# Design review of a minibinder against phosphoribosylglycinamide formyltransferase

The target was phosphoribosylglycinamide formyltransferase from the Terrabacteria group: MKGHSTPTARIAVLISGFGSNLQAIIDACDAGQLPARVVVVISNRKDAYGLVRAERAGIPAVYFPLKPYLQDGRGRRQYDADLAELVAGYSPDWIALAGWMHVLSNAFLQRFPGRVINLHPALPGQFPGTDAITRAYQAFREGRITHTGVMIHFVPDEGVDCGPVIVSEEVPIYPEDTLEALEARVHAVEHRLYVEALRRLIAGEVPPPK

The starting binder had 78 residues: QIEEAEEFFEELFNFIKEGLKKYKDDEEVGEILKQMEKQAKSRLEEVEEGGTFTEEDLRMVKEFRREVRVFIFEAEEQ

This is the structural model for those sequences.
């Protein structure tokens, strides 16, 4: 038998911060849990620790700042278009948003139809936007909910936290929880669920979004 | 907006400093906390230098605070 291998899926990961979900993806690739490799990590922040994680893993780490585009009048849509060109240069099969804090416009998204995915630390339709875990914690303390969750979803357009769901998981909240305990419980589910979402996508187990 | 960001940064610095004191004999945890402190200082300098605090800046500060809190909590559990 010749040494022919199945093509390895190529993942571009976009981050703005610490990159704990990026690290989970890198670890899963290194462990052979995902038949994939991270081909580039891009941050709009020079100080994002996720760039250090990429460098330590031998992955191209690219700082692509938004600020010059705002300062010289090119604007956010031109930034997204140039970001799409940069990402396309790495020929990714999937683009994973892993703590990317910039809401992407169609100038980016239309370049990668059906290939952009995101994580939101809530169940579908719940707590859109920032502080989702804190808001779930407060809702629990007020008696409005008994659990929260994590979802991984497609990003087909400029909608925030509302694309087709790939996978989701409930996360219980307990009366004795501190916010930090809940955050850590959600954090552990995020890591596992992102890897599982990517596994399903690579294996062809998820229907493409319309 | 800027005032809300300054409150987040002050709370964040205090939390990191408490973690650095608590884990002063743990070189690995301490190094990561020092990197987090460096990142927080860089973020604050950018906000102060630019004079503008966007909705995206606020999202990033809130997420960074979450990541610091989770890291310290996980270190306490070990």
């Amino acid at each position: 038998m010749k040494g022919h291998s199945t093509p390895t899926a190529r993942i571009a990961v976009l981050i703005s911060g610490f990159g704990s979900n990026l690290q989970a993806i890198i670890d899963a690739c290194d462990a052979g849990q995902l038949p994939a490799r991270v081909v580039v990590v891009i941050s709009n922040r020079k100080d994002a620790y996720g760039l250090v994680r990429a460098e330590r893993a031998g992955i191209p780490a690219v700082y692509f700042p938004l600020k010059p585009y705002l300062q010289d009048g090119r604007g956010r849509r031109q930034y997204d278009a140039d970001l799409a060109e940069l990402v396309a240069g790495y020929s990714p099969d999937w683009i994973a948003l892993a703590g990317w804090m910039h809401v992407l416009s169609n100038a980016f998204l239309q370049r990668f139809p059906g290939r952009v995915i995101n994580l939101h630390p809530a169940l579908p339709g719940q707590f859109p936007g920032t502080d989702a875990i804190t808001r779930a914690y407060q809702a629990f303390r007020e008696g409005r909910i008994t659990h929260t969750g994590v979802m991984i979803h497609f990003v087909p357009d400029e909608g925030v936290d509302c694309g087709p769901v790939i996978v989701s998981e409930e996360v219980p909240i307990y009366p004795e929880d501190t916010l930090e305990a809940l955050e850590a419980r959600v954090h552990a589910v995020e890591h596992r669920l992102y890897v599982e979402a990517l596994r399903r996508l690579i294996a062809g187990e998820v229907p493409p979004p319309k | 907006q800027i005032e809300e960001a300054e409150e987040f940064f002050e709370e964040l610095f205090n939390f990191i400093k408490e973690g650095l004191k608590k884990y002063k004999d743990d070189e690995e945890v301490g190094e990561i906390l020092k990197q987090m402190e460096k990142q927080a200082k860089s973020r604050l300098e950018e906000v102060e230098e630019g004079g503008t605090f966007t909705e995206e800046d606020l999202r990033m500060v809130k997420e960074f605070r979450r990541e610091v809190r989770v890291f310290i909590f996980e270190a306490e559990e070990q």

The binder's second helix lay against target Phe18, Arg45, Asp47 and Tyr49. Its third helix ran past target Met101 and Asp131 to a helix bearing Glu180, Glu183 and Glu190. All structures and binding outcomes here were computed, not measured. Each step altered the template, meaning the best design up to that point.

Step 1. With tyrosine in place of Arg66, the variant was predicted to bind worse. The arginine had rested against target Ile133 and formed a salt bridge with target Glu190. Tyrosine lacks the positive charge for that pairing, which probably explained the loss, although the variant could not be positioned reliably.

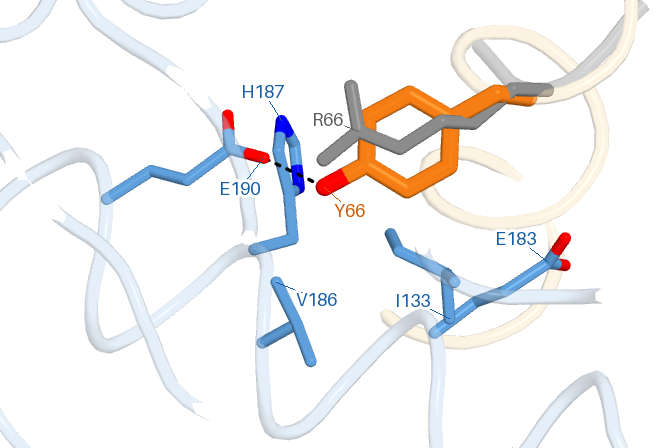
Tyrosine (orange) in place of binder Arg66 (gray), with target Ile133, Glu183 and Glu190 (blue). Dashes in these pictures mark polar contacts in a single prediction; the description keeps to bonds found in a majority of the models.

Step 2. The predicted outcome of tyrosine in place of Gln39, leucine in place of Arg66 and isoleucine in place of Arg69 was a large loss. Gln39 had touched target Asp47, while the arginines had paired with target Glu190 and Glu183. The new contacts were uncertain, but hydrocarbon side chains seemed poor partners for those glutamates.

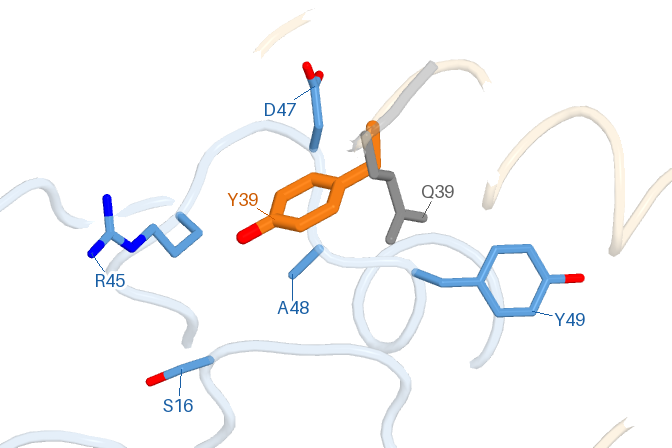
Tyrosine in place of binder Gln39, with target Asp47, Ala48 and Tyr49.

Step 3. A variant built with arginine in place of Gln39, aspartate in place of Glu46 and leucine in place of Phe73 was modelled as a much weaker binder. No dependable pose emerged. Shortening Glu46 may have strained its salt bridge to target Arg45, and leucine may have covered target Glu180, Ala181 and Ala184 less well than the ring.

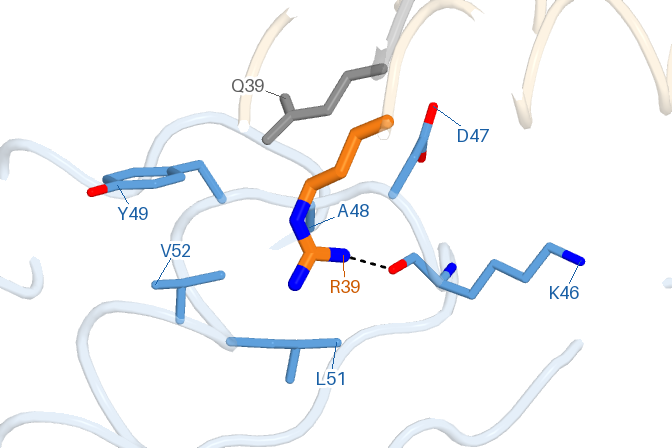
Arginine in place of binder Gln39, with target Lys46, Asp47 and Tyr49.

Step 4. Adopting proline in place of Asp57, leucine in place of Arg59 and lysine in place of Glu67 was expected to weaken the hold greatly. Asp57 had no steady contact, but proline could have disturbed the third helix. Leucine could not keep Arg59's hydrogen bond to the backbone of target Met101. With the pose unresolved, neither explanation could be singled out.

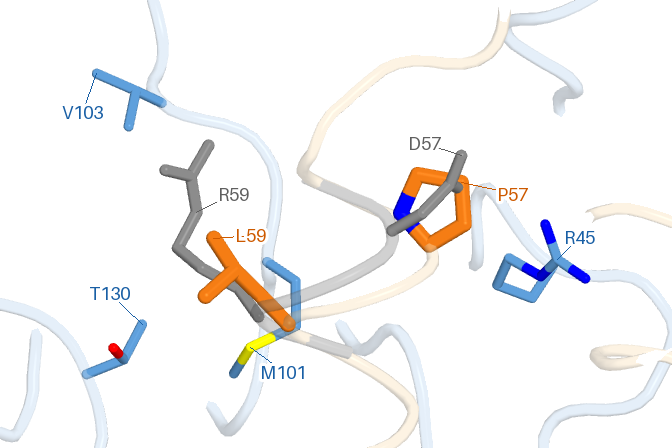
Leucine in place of binder Arg59 and proline in place of Asp57, overlaid on the template's pose, with target Arg45, Met101 and Thr130.

Step 5. With arginine in place of Met60 and threonine in place of Lys62, predicted binding was far worse. Met60 had nestled against target Ser16, Arg45 and Met101, so an arginine there risked charge repulsion. Threonine also gave up Lys62's salt bridge to target Asp131. Both readings rested on the template, since the variant's placement was doubtful.

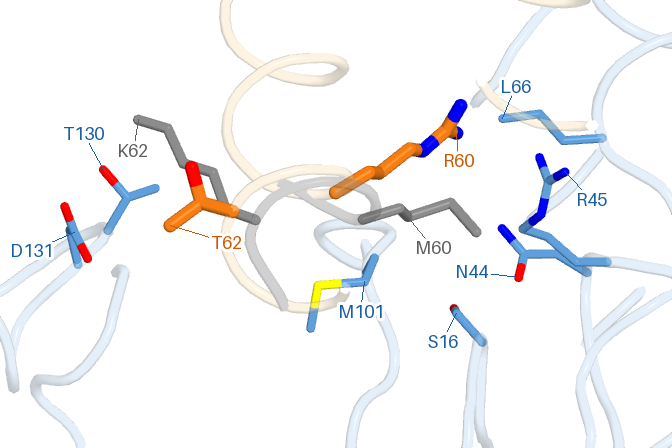
Arginine in place of binder Met60 and threonine in place of Lys62, with target Arg45, Met101 and Asp131.

Step 6. The computed result of serine in place of both Ile32 and Glu46, with aspartate in place of Glu74, was a steep loss. The original residues had, respectively, covered target Phe18, paired with target Arg45 and hydrogen-bonded to target His187. The shorter replacements may have failed to reach these partners, though no trustworthy complex showed this.

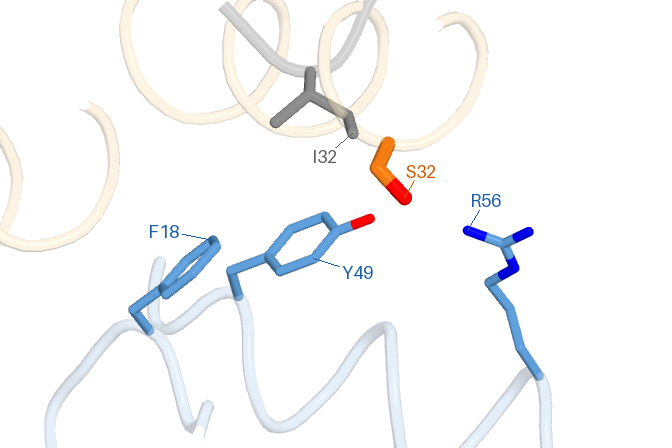
Serine in place of binder Ile32, with target Phe18, Tyr49 and Arg56.

Step 7. Given tyrosine in place of Glu56 and isoleucine in place of Glu67, the template yielded a far weaker predicted binder. Glu56 had made a salt bridge to target Arg76 and hydrogen bonds to target His102 and the Val103 backbone, while Glu67 had touched target Phe18. The new arrangement was unclear, but losing the acid facing Arg76 was a plausible cost.

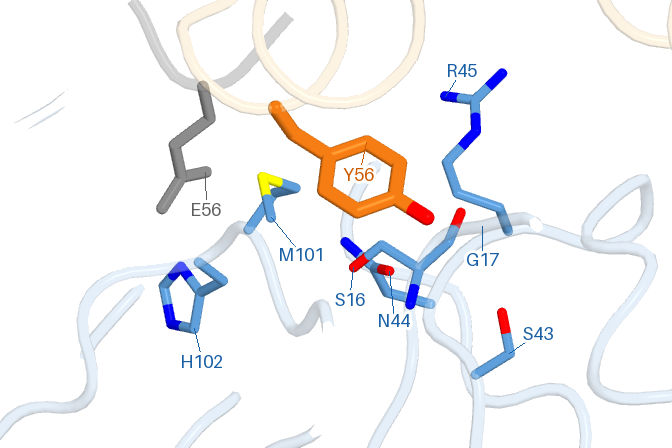
Tyrosine in place of binder Glu56, overlaid on the template's pose, with target Arg45, Met101 and His102.

Step 8. Taking glutamine in place of Glu67 and proline in place of Glu74 was expected to loosen the hold sharply. Glutamine kept the size of the residue beside target Phe18 but removed its charge. Proline could not reproduce the hydrogen bond to target His187 and may have frayed the helix end. The variant found no convincing position.

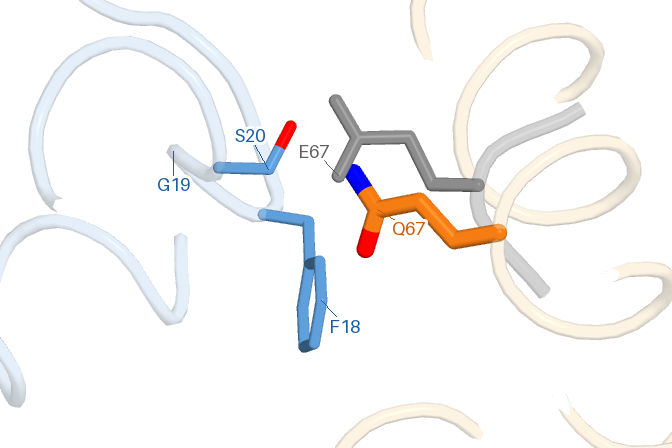
Glutamine in place of binder Glu67, overlaid on the template's pose, with target Phe18, Gly19 and Ser20.

Step 9. With glutamate in place of Arg66 and lysine in place of Arg69, the variant was predicted to bind much worse. Its geometry was uncertain, but reversing the charge at position 66 probably turned attraction to target Glu190 into repulsion. Lysine kept the charge facing target Glu183, and its own effect could not be separated.

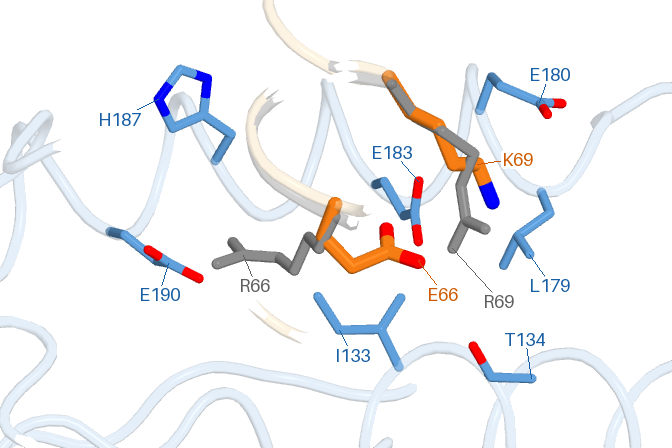
Glutamate in place of binder Arg66 and lysine in place of Arg69, overlaid on the template's pose, with target Glu180, Glu183 and Glu190.

Step 10. The modelled outcome of phenylalanine in place of Arg59 and tyrosine in place of Val70 was a large loss. Val70 had fitted against target Glu183, Ala184 and His187, where tyrosine may have been too bulky. Phenylalanine could not supply Arg59's hydrogen bond to target Met101. No reliable structure distinguished these possibilities.

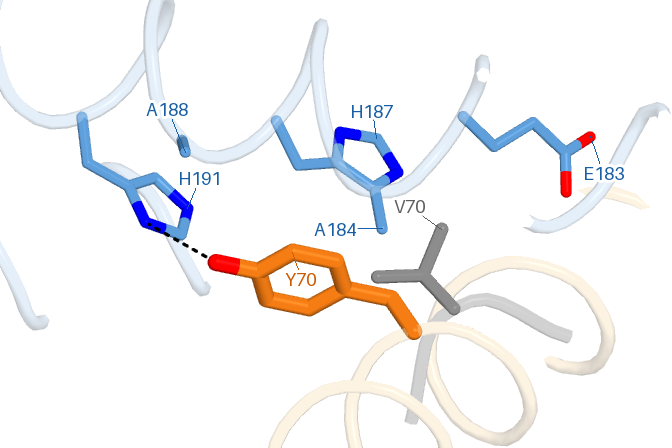
Tyrosine in place of binder Val70, with target Glu183, Ala184 and His187.

Step 11. A variant carrying only glutamate in place of Arg69 was a far weaker binder in the prediction. The arginine had lain along target Glu180 and paired with target Glu183. Although the new contacts were unresolved, this lone replacement suggested that the acidic target helix repelled another acid.

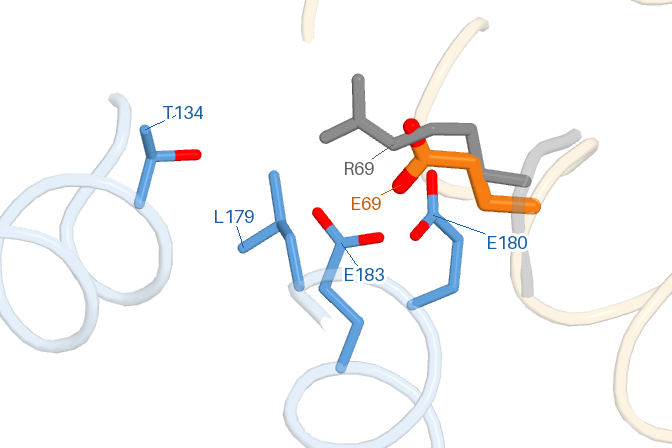
Glutamate in place of binder Arg69, overlaid on the template's pose, with target Glu180 and Glu183.

Step 12. Adopting leucine in place of Met60 was expected to leave the target held about equally tightly. Leucine, similarly hydrophobic, met the same target residues: Ser16, Arg45 and Met101. Binder Glu67 gained a hydrogen bond to target Ser20, perhaps offset by binder Glu46 approaching the like charge of target Asp47. The replacement was not kept.

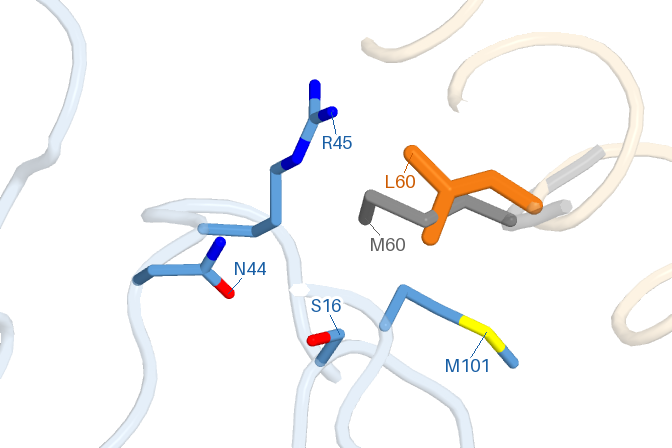
Leucine in place of binder Met60, with target Ser16, Arg45 and Met101.

Step 13. With lysine in place of Arg69, threonine in place of Val70 and alanine in place of Phe73, predicted binding fell sharply. All three originals had leaned on the target helix between Glu180 and His187. Removing the ring and making position 70 polar probably eroded that packing, though the variant could not be placed with confidence.

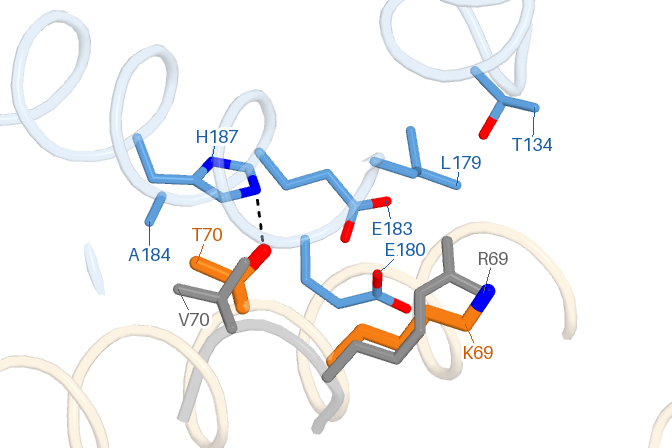
Lysine in place of binder Arg69 and threonine in place of Val70, with target Glu180, Glu183 and His187.

Step 14. The computed effect of lysine in place of Arg69 and tryptophan in place of Phe73 was a large loss. Charge and aromatic character were both preserved, and the ill-defined pose offered no explanation. Lysine may have paired less well with target Glu183, or tryptophan may have crowded target Ala181 and Ala184.

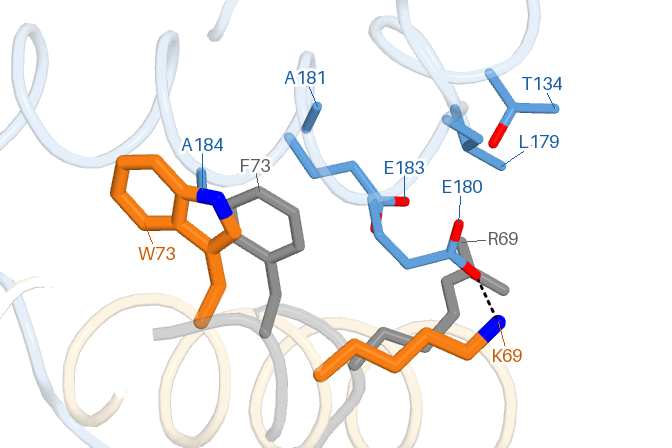
Tryptophan in place of binder Phe73 and lysine in place of Arg69, with target Ala181, Glu183 and Ala184.

Step 15. Built from the still unchanged template, a variant with phenylalanine in place of Gln39 and tyrosine in place of Phe73 was the stronger predicted binder. Phe39 kept the contact with target Asp47 and extended it to Ala48, while Tyr73 covered target Glu180, Ala181 and Ala184 as before. Binder Asp57 gained a salt bridge to target Arg45, and binder Glu67 a hydrogen bond to target Ser20. Broader packing and these polar contacts may all have helped. Both replacements entered the template.

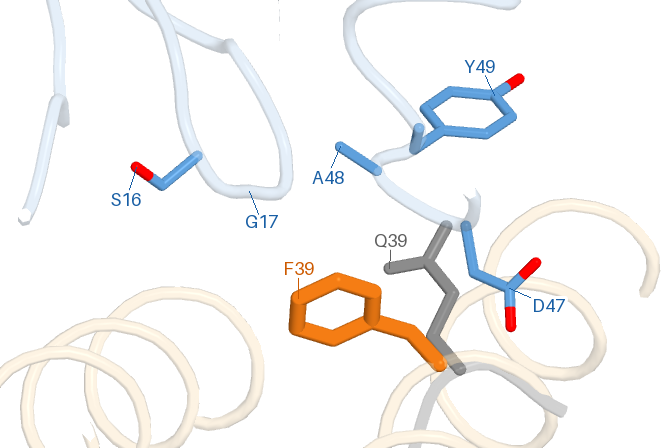
Phenylalanine in place of binder Gln39, with target Gly17, Asp47 and Ala48.

Step 16. Adopting leucine in place of Met60 on this new template was expected to tighten the hold greatly. Here the methionine had only grazed target Arg45 and Met101, whereas leucine sat against both and against target Ser16. Leucine apparently restored packing that had slackened, which would explain why it made little difference in step 12, when methionine already made those contacts. Leu60 was carried forward.

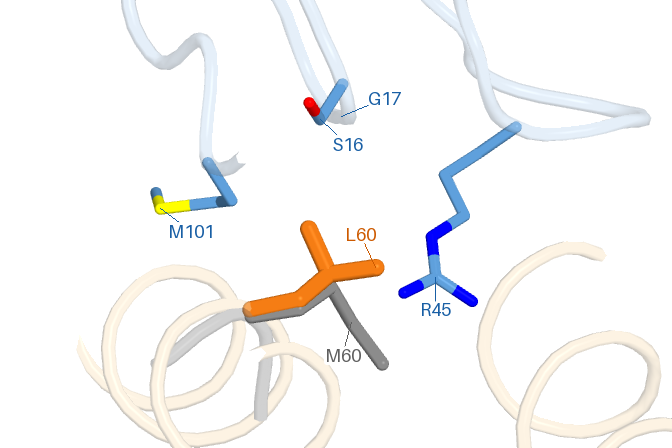
Leucine in place of binder Met60, with target Ser16, Gly17, Arg45 and Met101.

Step 17. With lysine in place of Ser42, glutamine in place of Glu46 and leucine in place of Lys62, the variant was predicted to bind worse. Lys42 still touched target Asp47 but lacked serine's hydrogen bond. Gln46 merely brushed target Arg45, losing that salt bridge and a backbone hydrogen bond to target Lys67. Leu62 met target Asp131 without pairing with its charge. These losses seemingly outweighed a new salt bridge from binder Arg43 to target Asp47 and a hydrogen bond from binder Glu74 to target His187, and the template stood.

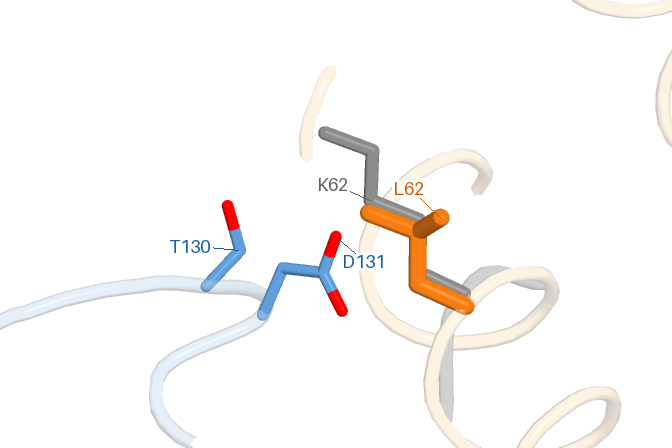
Leucine in place of binder Lys62, with target Thr130 and Asp131.

Step 18. The predicted outcome of glutamine in place of Arg43, with aspartate in place of both Glu56 and Glu67, was a large improvement. Arg43 had held a positive charge close to target Arg45. Neutral Gln43 instead lay against that arginine and hydrogen-bonded to it, while keeping the bond to the backbone of target Lys46. Asp56 retained the salt bridge to target Arg76 but lost contact with target Asn44, Arg45, Met101 and His102. Asp67 stayed on target Phe18 without the former hydrogen bonds to target Ser20 and His187. Elsewhere, binder Glu74 gained a hydrogen bond to His187, and binder Arg59 lost its bond to the target Met101 backbone. Relief of repulsion was a plausible source of the gain, but no replacement was isolated. All three were kept.

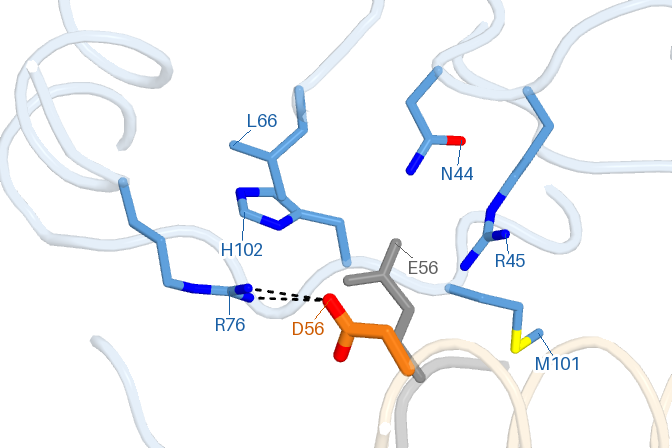
Aspartate in place of binder Glu56, with target Arg45, Arg76 and His102.

The best design came from step 18 and was predicted to bind far better than the start. It carried Phe39, Gln43, Asp56, Leu60, Asp67 and Tyr73: QIEEAEEFFEELFNFIKEGLKKYKDDEEVGEILKQMEKFAKSQLEEVEEGGTFTEDDLRLVKEFRRDVRVFIYEAEEQ

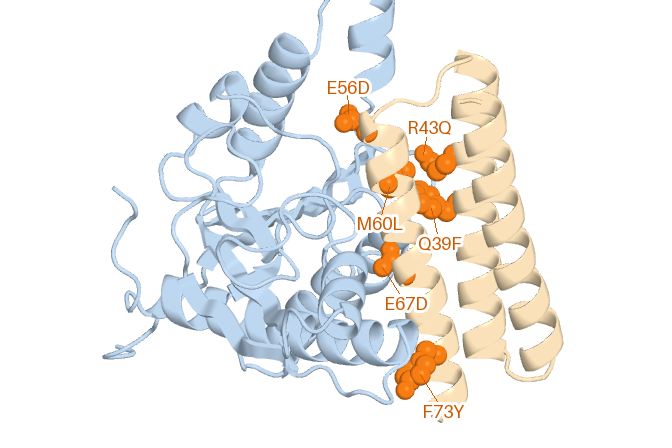
The final complex, with the target pale blue, the binder pale orange and side chains that differ from the start as orange spheres.

The predictions favored a binder that matched the target's charge patch by patch. On the acidic side, binder Arg66 and Arg69 paired with target Glu190 and Glu183, and binder Lys62 and Arg65 with target Asp131. Single replacements supported keeping Arg66 and Arg69 in particular. On the basic side, binder Glu46, Asp56 and Asp57 paired with target Lys67, Arg76 and Arg45, accompanied by a neutral hydrogen-bonding residue at binder position 43.

For packing, the favored design had Ile32, Met36 and Asp67 against target Phe18, aromatic rings at positions 39 and 73, and a compact valine at 70. Leucine at 60 was the only individually isolated gain, and it appeared once Phe39 and Tyr73 were present. The predictions disfavored an acid facing the target's glutamate-rich helix. On the less certain evidence of combined replacements, they also argued against proline in the third helix, positive charge at 60, loss of charge at 46 and 62, a bulky residue at 70, and small side chains at 32 and 73.